Q: One face of this target has a loop glycine tucked between helices, a spot with no side chain where the backbone lies open. The protein is an HTH araC/xylS-type domain-containing protein from Dulcicalothrix desertica, and the binder is a nanobody.

Target: MFWAPKVQTPKGGLSQKKLNQVIDYIQINLYQELRLATIAQEIGINQSYFCTLFKQSTGITPYQYTLLQRIERAKQLLKQPNITIVDVAIQSGFANKSHFTKHFSQFTGVTPKVYQEQA

Starting nanobody: QVQLAESGGGLVQPGGSLRLSCSASGGTGRILVMGWYRQAPGKQRELVASILDNPLGETNYADSVKGRFTISRDNVEKRVYLEMNNLKPEDTAVYYCNALEGTTFYWGQGTQVTVSS

The predicted pose of the binder on its target:
Amino acid sequence: MFWAPKVQTPKGGLSQKKLNQVIDYIQINLYQELRLATIAQEIGINQSYFCTLFKQSTGITPYQYTLLQRIERAKQLLKQPNITIVDVAIQSGFANKSHFTKHFSQFTGVTPKVYQEQA
Amino acid sequence: QVQLAESGGGLVQPGGSLRLSCSASGGTGRILVMGWYRQAPGKQRELVASILDNPLGETNYADSVKGRFTISRDNVEKRVYLEMNNLKPEDTAVYYCNALEGTTFYWGQGTQVTVSS
Repeated sequence: MFWAPKVQTPKGGLSQKKLNQVIDYIQINLYQELRLATIAQEIGINQSYFCTLFKQSTGITPYQYTLLQRIERAKQLLKQPNITIVDVAIQSGFANKSHFTKHFSQFTGVTPKVYQEQA
Repeated sequence: QVQLAESGGGLVQPGGSLRLSCSASGGTGRILVMGWYRQAPGKQRELVASILDNPLGETNYADSVKGRFTISRDNVEKRVYLEMNNLKPEDTAVYYCNALEGTTFYWGQGTQVTVSS
């Protein structure tokens, strides 16, 4: 069975080229401070329009997408033996342990420590 | 990898209701977001609703469907639903299921919804 979807993005959102560019940019910079204004500037449009087009293309805001990706990265890091919660936070792109713990719990239903113990 | 199959479309009178369903199969990871899009004749495809895989069940809706449509998901069965109430002729469209697994977006083939007297 062939895997490729027949429709990549809905019309009225970002072009497929620009969507790929945005997603690549987010993935490359996951572990750094990401600002919506910077992303919008990279693709040559204002921030409000970028958020609208991205949401049309993906169903979620650029902030939600970034946060989801960082949490998925954190889950993988938590599988490593002897990694600290602070290290996971930093390596996942969160500013500190407190911010990381808040978002991780919101998205997974458990604290990073509990998740780590269950892994 | 992820394969999406929509169902529940059909012909309904104005003011009626339909429930769309979409199942996901073939993937190996978590589906982080599921959603519904629609494309009416002569119009661009538009987002209808989306729902995140988190305990809060965060949702997004197009303004045109707020209060009439409800998205929900069953993470165990990997299904997303769209309850459509008080349907109007302008809701007539092909409805497409969409899913984010990992960094990749997947699309279904679509199901026709027709609202007509």

How do they meet?

A: With each chain numbered sequentially, the glycine is target G59, and the binder's Y37, S50 and N60 hydrogen-bond to its backbone. CDR3 lies against target Y65, and CDR2 reaches target F107. All structures here are computed, and each effect comes from comparing predicted interfaces, not from measurement.

Q: What does L100→K do in the binder's CDR3?

A: Predicted binding is sharply reduced. The leucine rests against target Y65, whereas the lysine mutant has no reliable placement. Burying a charge against that ring is probably costly.

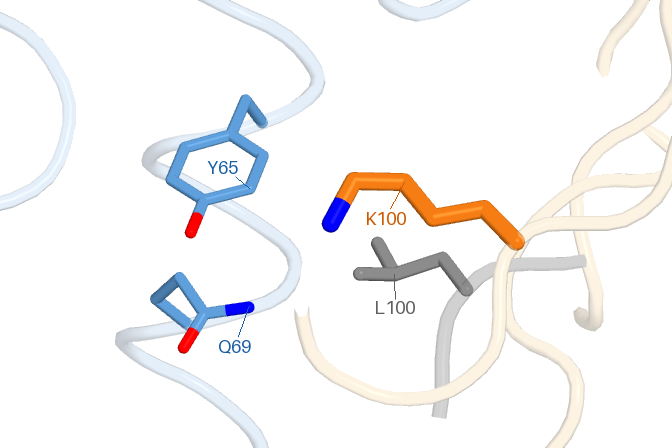
L100→K near target Y65 and Q69, with the old side chain gray, the new one orange and target residues blue. Each close-up shows one of several predicted models, with close polar atoms joined by dashes; the text counts only contacts that most of the models share.

Q: And L52→R, in CDR2?

A: It underperforms badly in silico. The leucine sits against target I60, Q64 and L68; with arginine, the docking becomes uncertain. A long, charged side chain seems ill suited to this largely nonpolar patch.

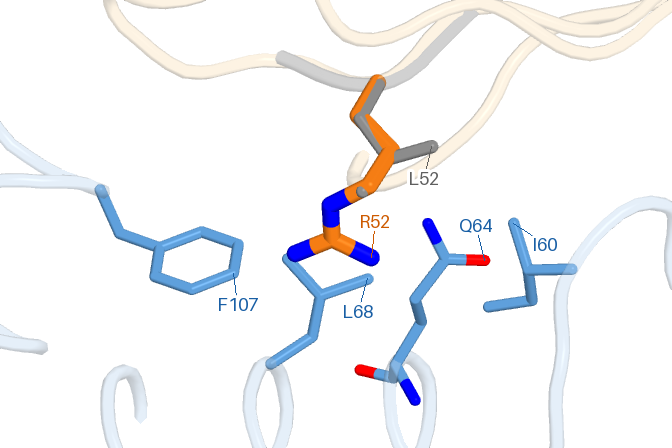
L52→R laid onto the earlier pose, near target I60, Q64 and L68.

Q: What about S50→T, also in CDR2?

A: Predicted binding is essentially unchanged. Threonine preserves the hydroxyl and its hydrogen bond to target G59. Elsewhere, binder T103 gains a bond to target Y65, while binder N60 loses target K55 and binder L52 loses target I60. Serine stays.

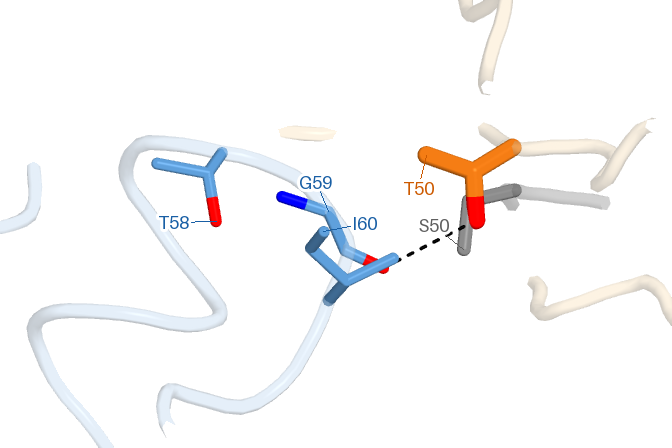
S50→T beside target T58, G59 and I60.

Q: How does the CDR3 mutant L100→P/G102→R/F105→P/Y106→D fare?

A: It is computed to be highly unfavorable, with no dependable binding mode. In the running best, binder L100 and F105 lean on target Y65, and the backbone of binder G102 bonds to target Q69. Prolines could remove that packing and distort the loop, though no single change can be blamed.

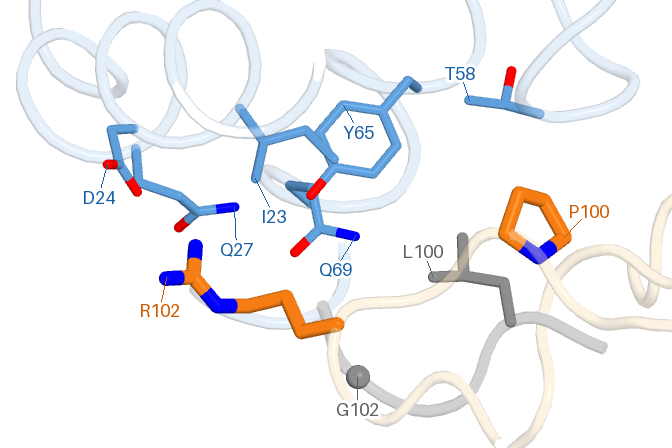
G102→R and L100→P laid onto the earlier pose, near target Y65 and Q69.

Q: What happens with P55→A in CDR2?

A: Predicted binding is improved, and this mutant becomes the running best. Proline presses against target F107 and T108, whereas alanine makes a backbone-to-backbone hydrogen bond with F107. Alanine has the amide hydrogen that proline lacks and allows more backbone freedom, either of which may enable the pairing.

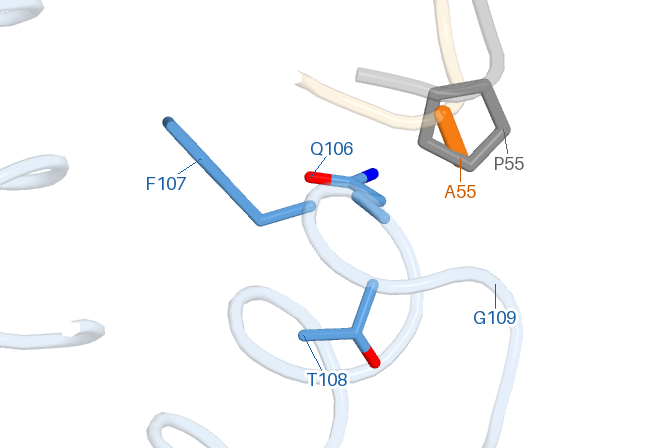
P55→A beside target Q106, F107 and T108.

Q: And L32→R/S50→Y/A55→D/L100→Y, across the CDRs?

A: The combination falls far behind in silico and finds no convincing pose. Binder L32 ordinarily touches target L68 and E72, and binder S50 fits close against target G59. Added charge or bulk could upset these contacts, or those of binder A55 and L100, but the effects cannot be separated.

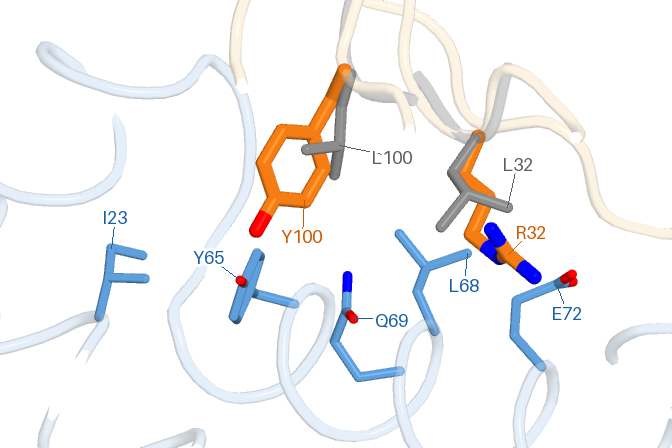
L32→R and L100→Y laid onto the earlier pose, near target Y65, L68 and E72.

Q: What of V33→A/M34→R/N54→D/E58→T, in CDR1 and CDR2?

A: This mutant outperforms the running best in silico and replaces it, carrying all these changes forward. Binder 33 still touches target I60 and binder 54 still touches target F107, while binder R34 and T58 make no lasting contact.

The main differences lie elsewhere. Binder R30 forms a salt bridge with target E72, binder N98 bonds to the backbone of target T58, and the backbone of binder T103 bonds to target Y65. Binder N60 loses its bond to target G59. The loops may settle differently, but no individual change can take the credit.

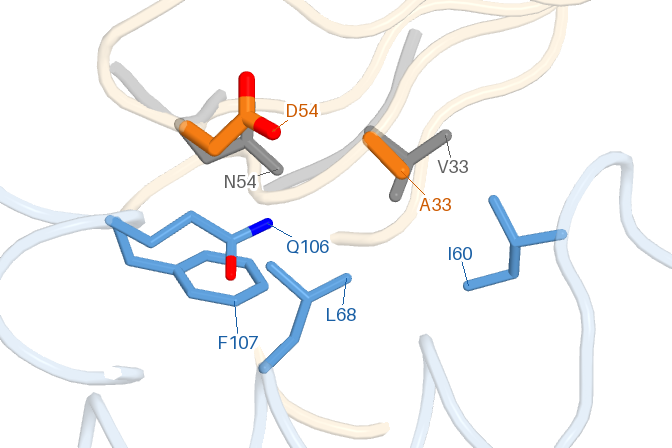
V33→A and N54→D near target I60 and F107.

Q: How does A55→Y compare?

A: The two come out about level in silico, so alanine stays. In the running best, its backbone pairs with target Q106 and F107. Tyrosine keeps the F107 bond and trades the other for packing against target T108 and G109, so there appears to be room for a ring.

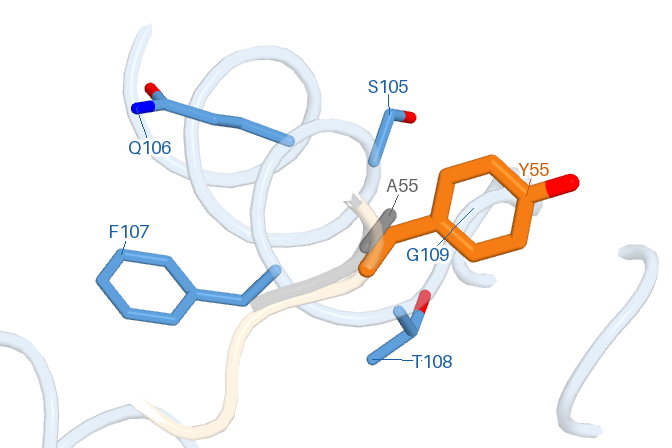
A55→Y beside target Q106, F107, T108 and G109.

Q: And L52→F?

A: Predicted binding is greatly reduced. Phenylalanine keeps target I60 and Q64 and adds L68, but binder A33 loses target I60, and binder Y37 and A55 lose their bonds to target Q56 and Q106, respectively. The ring may push its neighbors out of position. Taken with arginine, this suggests that both size and chemistry matter here.

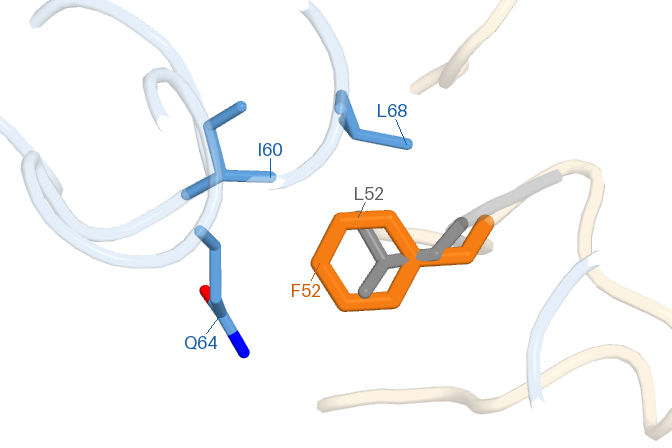
L52→F against target I60, Q64 and L68.

Q: What does D53→Y/A55→G/L56→G/T58→E do to CDR2?

A: It is computed to be unfavorable. Binder E58 gains a hydrogen bond to target Q64, but binder G55 pairs only with target F107, and the new residues at binder 53 and 56 contribute little. Binder A33 also loses target I60, and binder Y37 loses target Q56. The glycines might loosen the loop, although their effect is not isolated.

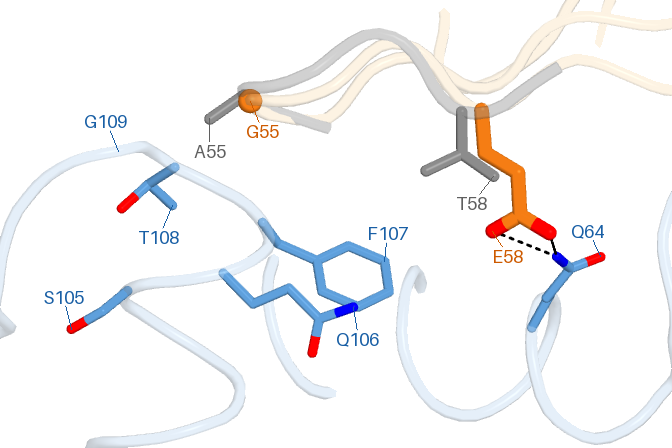
A55→G and T58→E near target Q64, Q106 and F107.

Q: What about F105→L in CDR3?

A: It underperforms in silico. Phenylalanine nestles among target I23, T58, I60 and Y65, while leucine only grazes target L19, S57 and T58. Despite some new packing elsewhere, binder Y37 and N98 lose their bonds to the backbone of target T58. Leucine is probably too small to fill the hollow.

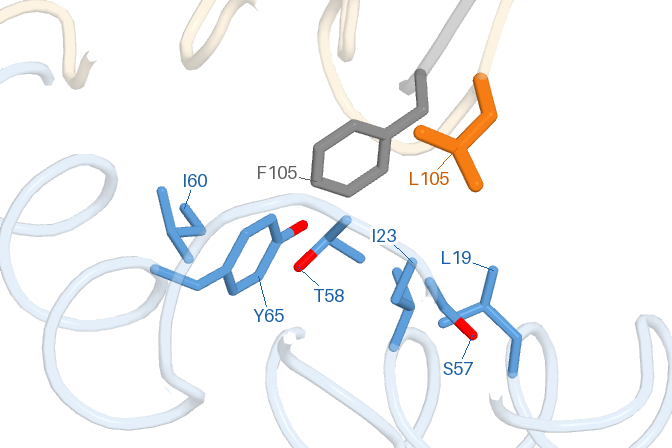
F105→L among target I23, T58, I60 and Y65.

Q: And D54→W in CDR2?

A: The change is computed to be strongly unfavorable. Both residues lie against target F107, so the contacts do not explain the drop. The bulky ring may simply suit this loop poorly.

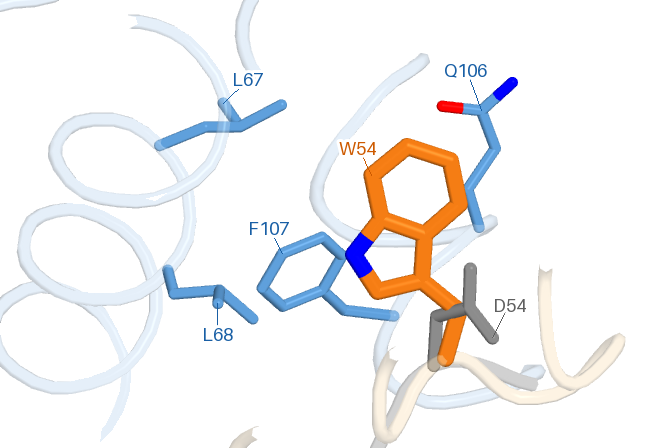
D54→W near target L68, Q106 and F107.

Q: How does G29→S/D54→N/A55→P/E101→S do?

A: Predicted binding is reduced. Proline exchanges the backbone bonds to target Q106 and F107 for packing on F107 and T108, and binder A33 loses target I60. Binder N54 still touches target F107, and neither serine engages the target. Proline is a plausible cause, given the earlier comparison with alanine.

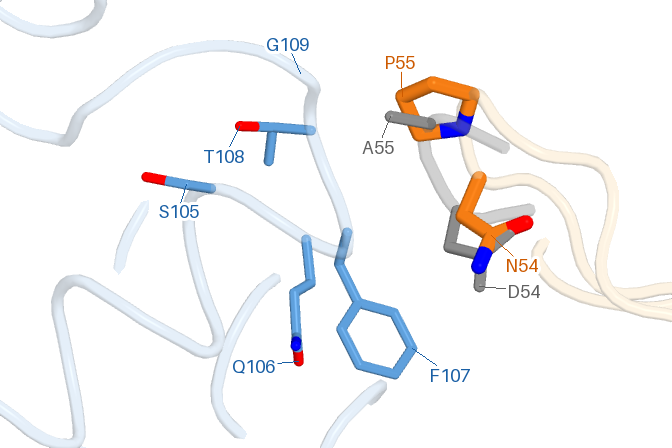
A55→P and D54→N beside target Q106, F107 and T108.

Q: What comes of L32→P/L52→T/T103→F/F105→Y?

A: A steep decline in predicted binding, with no trustworthy docked structure. Each replaced residue has a partner, including target L68 for binder L32, target I60 for binder L52 and target Q27 for binder T103. Tyrosine would also bring a hydroxyl into the hollow that binder F105 fills. Any of these could contribute.

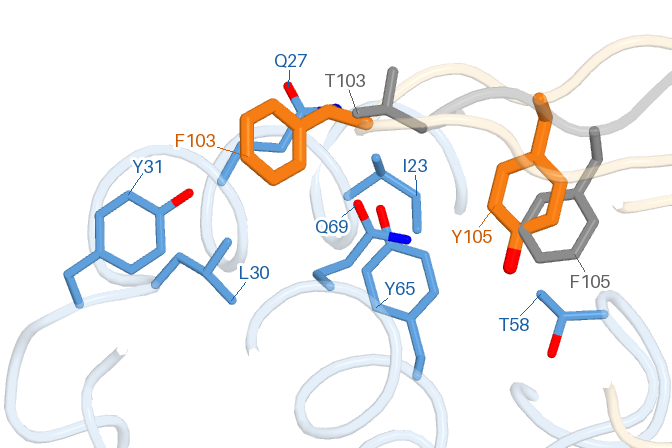
F105→Y and T103→F near target I23, Q27 and Y65.

Q: And D54→L?

A: It underperforms the running best in silico. Leucine still meets target F107, but the salt bridge from binder R30 to target E72 disappears, as does binder A33's contact with target I60. As with tryptophan, a more hydrophobic side chain brings no predicted benefit; a small polar one may position the loops better.

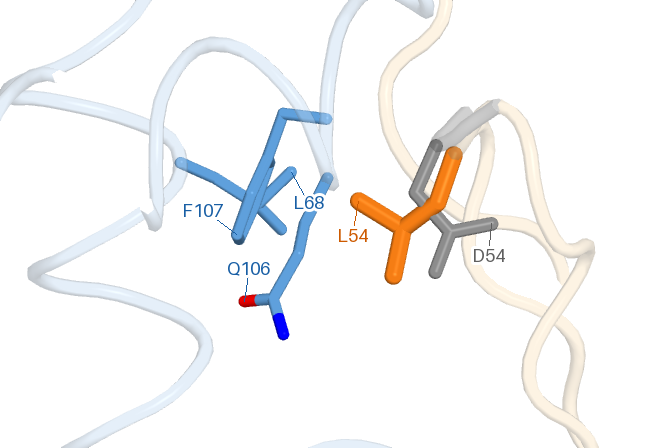
D54→L near target L68, Q106 and F107.

Q: What about T28→S/D54→I/A55→V/F105→W?

A: Together they are computed to be very unfavorable. Binder W105 keeps phenylalanine's partners and adds a bond to the backbone of target T58, but binder N98 loses its own bond there. Binder V55 swaps the target Q106 bond for packing, and binder A33 loses target I60. Binder I54 still touches target F107, yet is suspect given the other hydrophobic residues tried there. Tryptophan's own effect remains unknown.

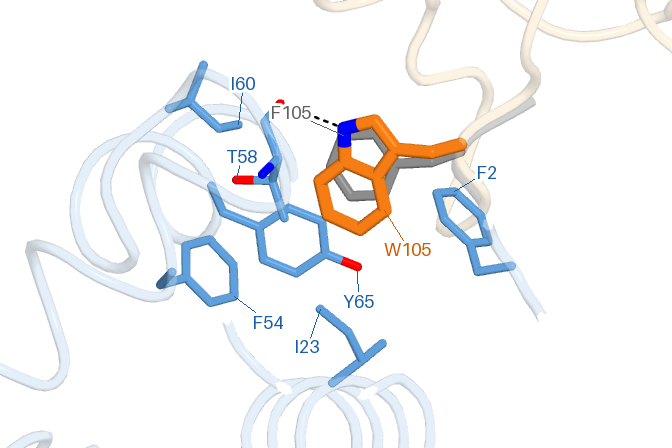
F105→W among target I23, T58, I60 and Y65.

Q: What does D53→V do in CDR2?

A: Predicted binding is about the same, and aspartate is retained. Either residue only brushes target F107, which may be why the charge matters little. Binder A33 loses target I60 here too, so that loss alone need not be costly.

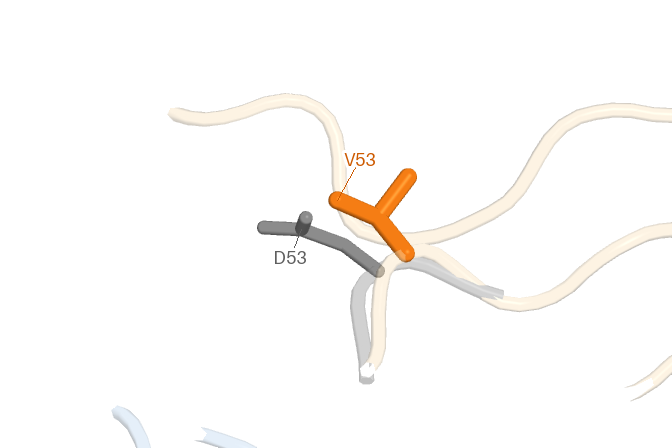
D53→V, with no target residue close enough to be drawn.

Q: And A55→P by itself?

A: That is computed to be unfavorable. Packing against target F107 and T108 again replaces the backbone bonds to Q106 and F107. With nothing else altered, this supports the idea that the backbone pairing is worth more than proline's packing.

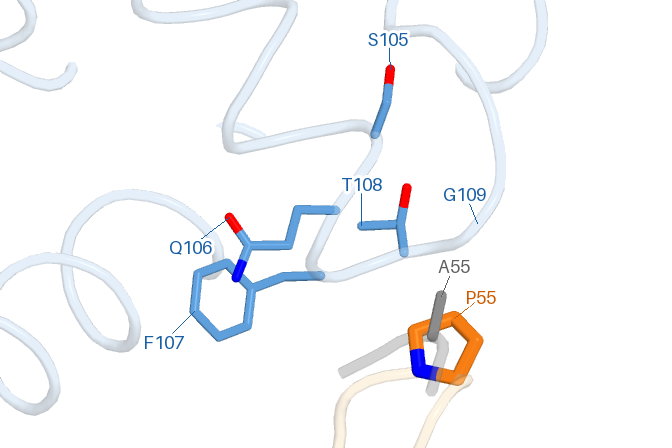
A55→P beside target Q106, F107 and T108.

Q: How does L52→E/A55→S/G102→Y/F105→I fare?

A: Predicted binding is heavily reduced, and the nanobody's position is unresolved. Glutamate would put a charge beside target I60, isoleucine removes the ring next to target Y65, and tyrosine could crowd target Q69. These are plausible causes, but none is isolated.

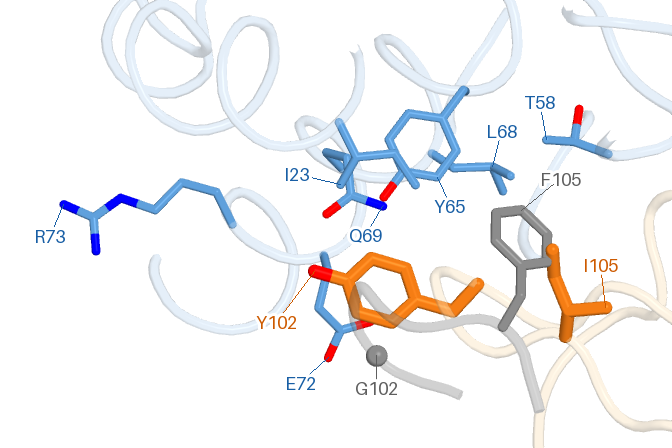
F105→I and G102→Y near target I23, Y65 and Q69.

Q: Which design is best overall?

A: The one carrying V33→A/M34→R/N54→D/P55→A/E58→T. It far outperforms the start in silico, though its predicted interface is only moderately confident.

Final nanobody: QVQLAESGGGLVQPGGSLRLSCSASGGTGRILARGWYRQAPGKQRELVASILDDALGTTNYADSVKGRFTISRDNVEKRVYLEMNNLKPEDTAVYYCNALEGTTFYWGQGTQVTVSS

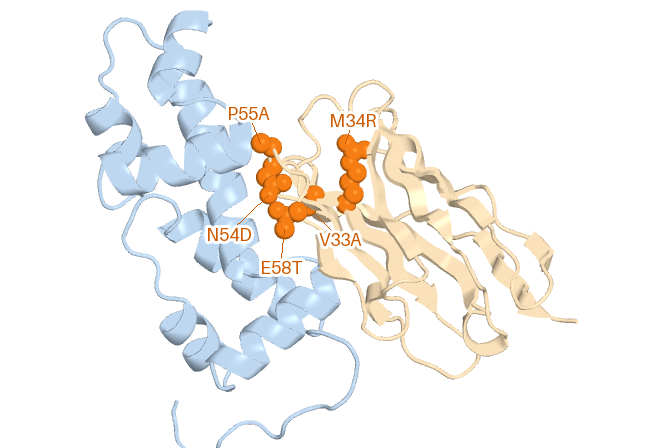
The final complex, with the target pale blue, the binder pale orange and side chains that differ from the start as orange spheres.

Q: What does this target want from a binder?

A: The predictions favor well-fitted nonpolar side chains at the core: leucine at binder 52 against target I60 and Q64, leucine at binder 100 against target Y65, and phenylalanine at binder 105 in the hollow beside target I23.

Around these, the modelled binder grips the exposed backbone of target T58 and G59 through Y37, N98 and a small hydroxyl residue at 50, while its R30 pairs with target E72. Near target F107, the predictions favor a small polar residue such as aspartate at binder 54, and a backbone free to hydrogen-bond at binder 55, where alanine and tyrosine do about equally well.

They argue against positive charge at binder 52 or 100, a ring at 52, shrinking 105 to leucine, large hydrophobic residues at 54 and proline at 55.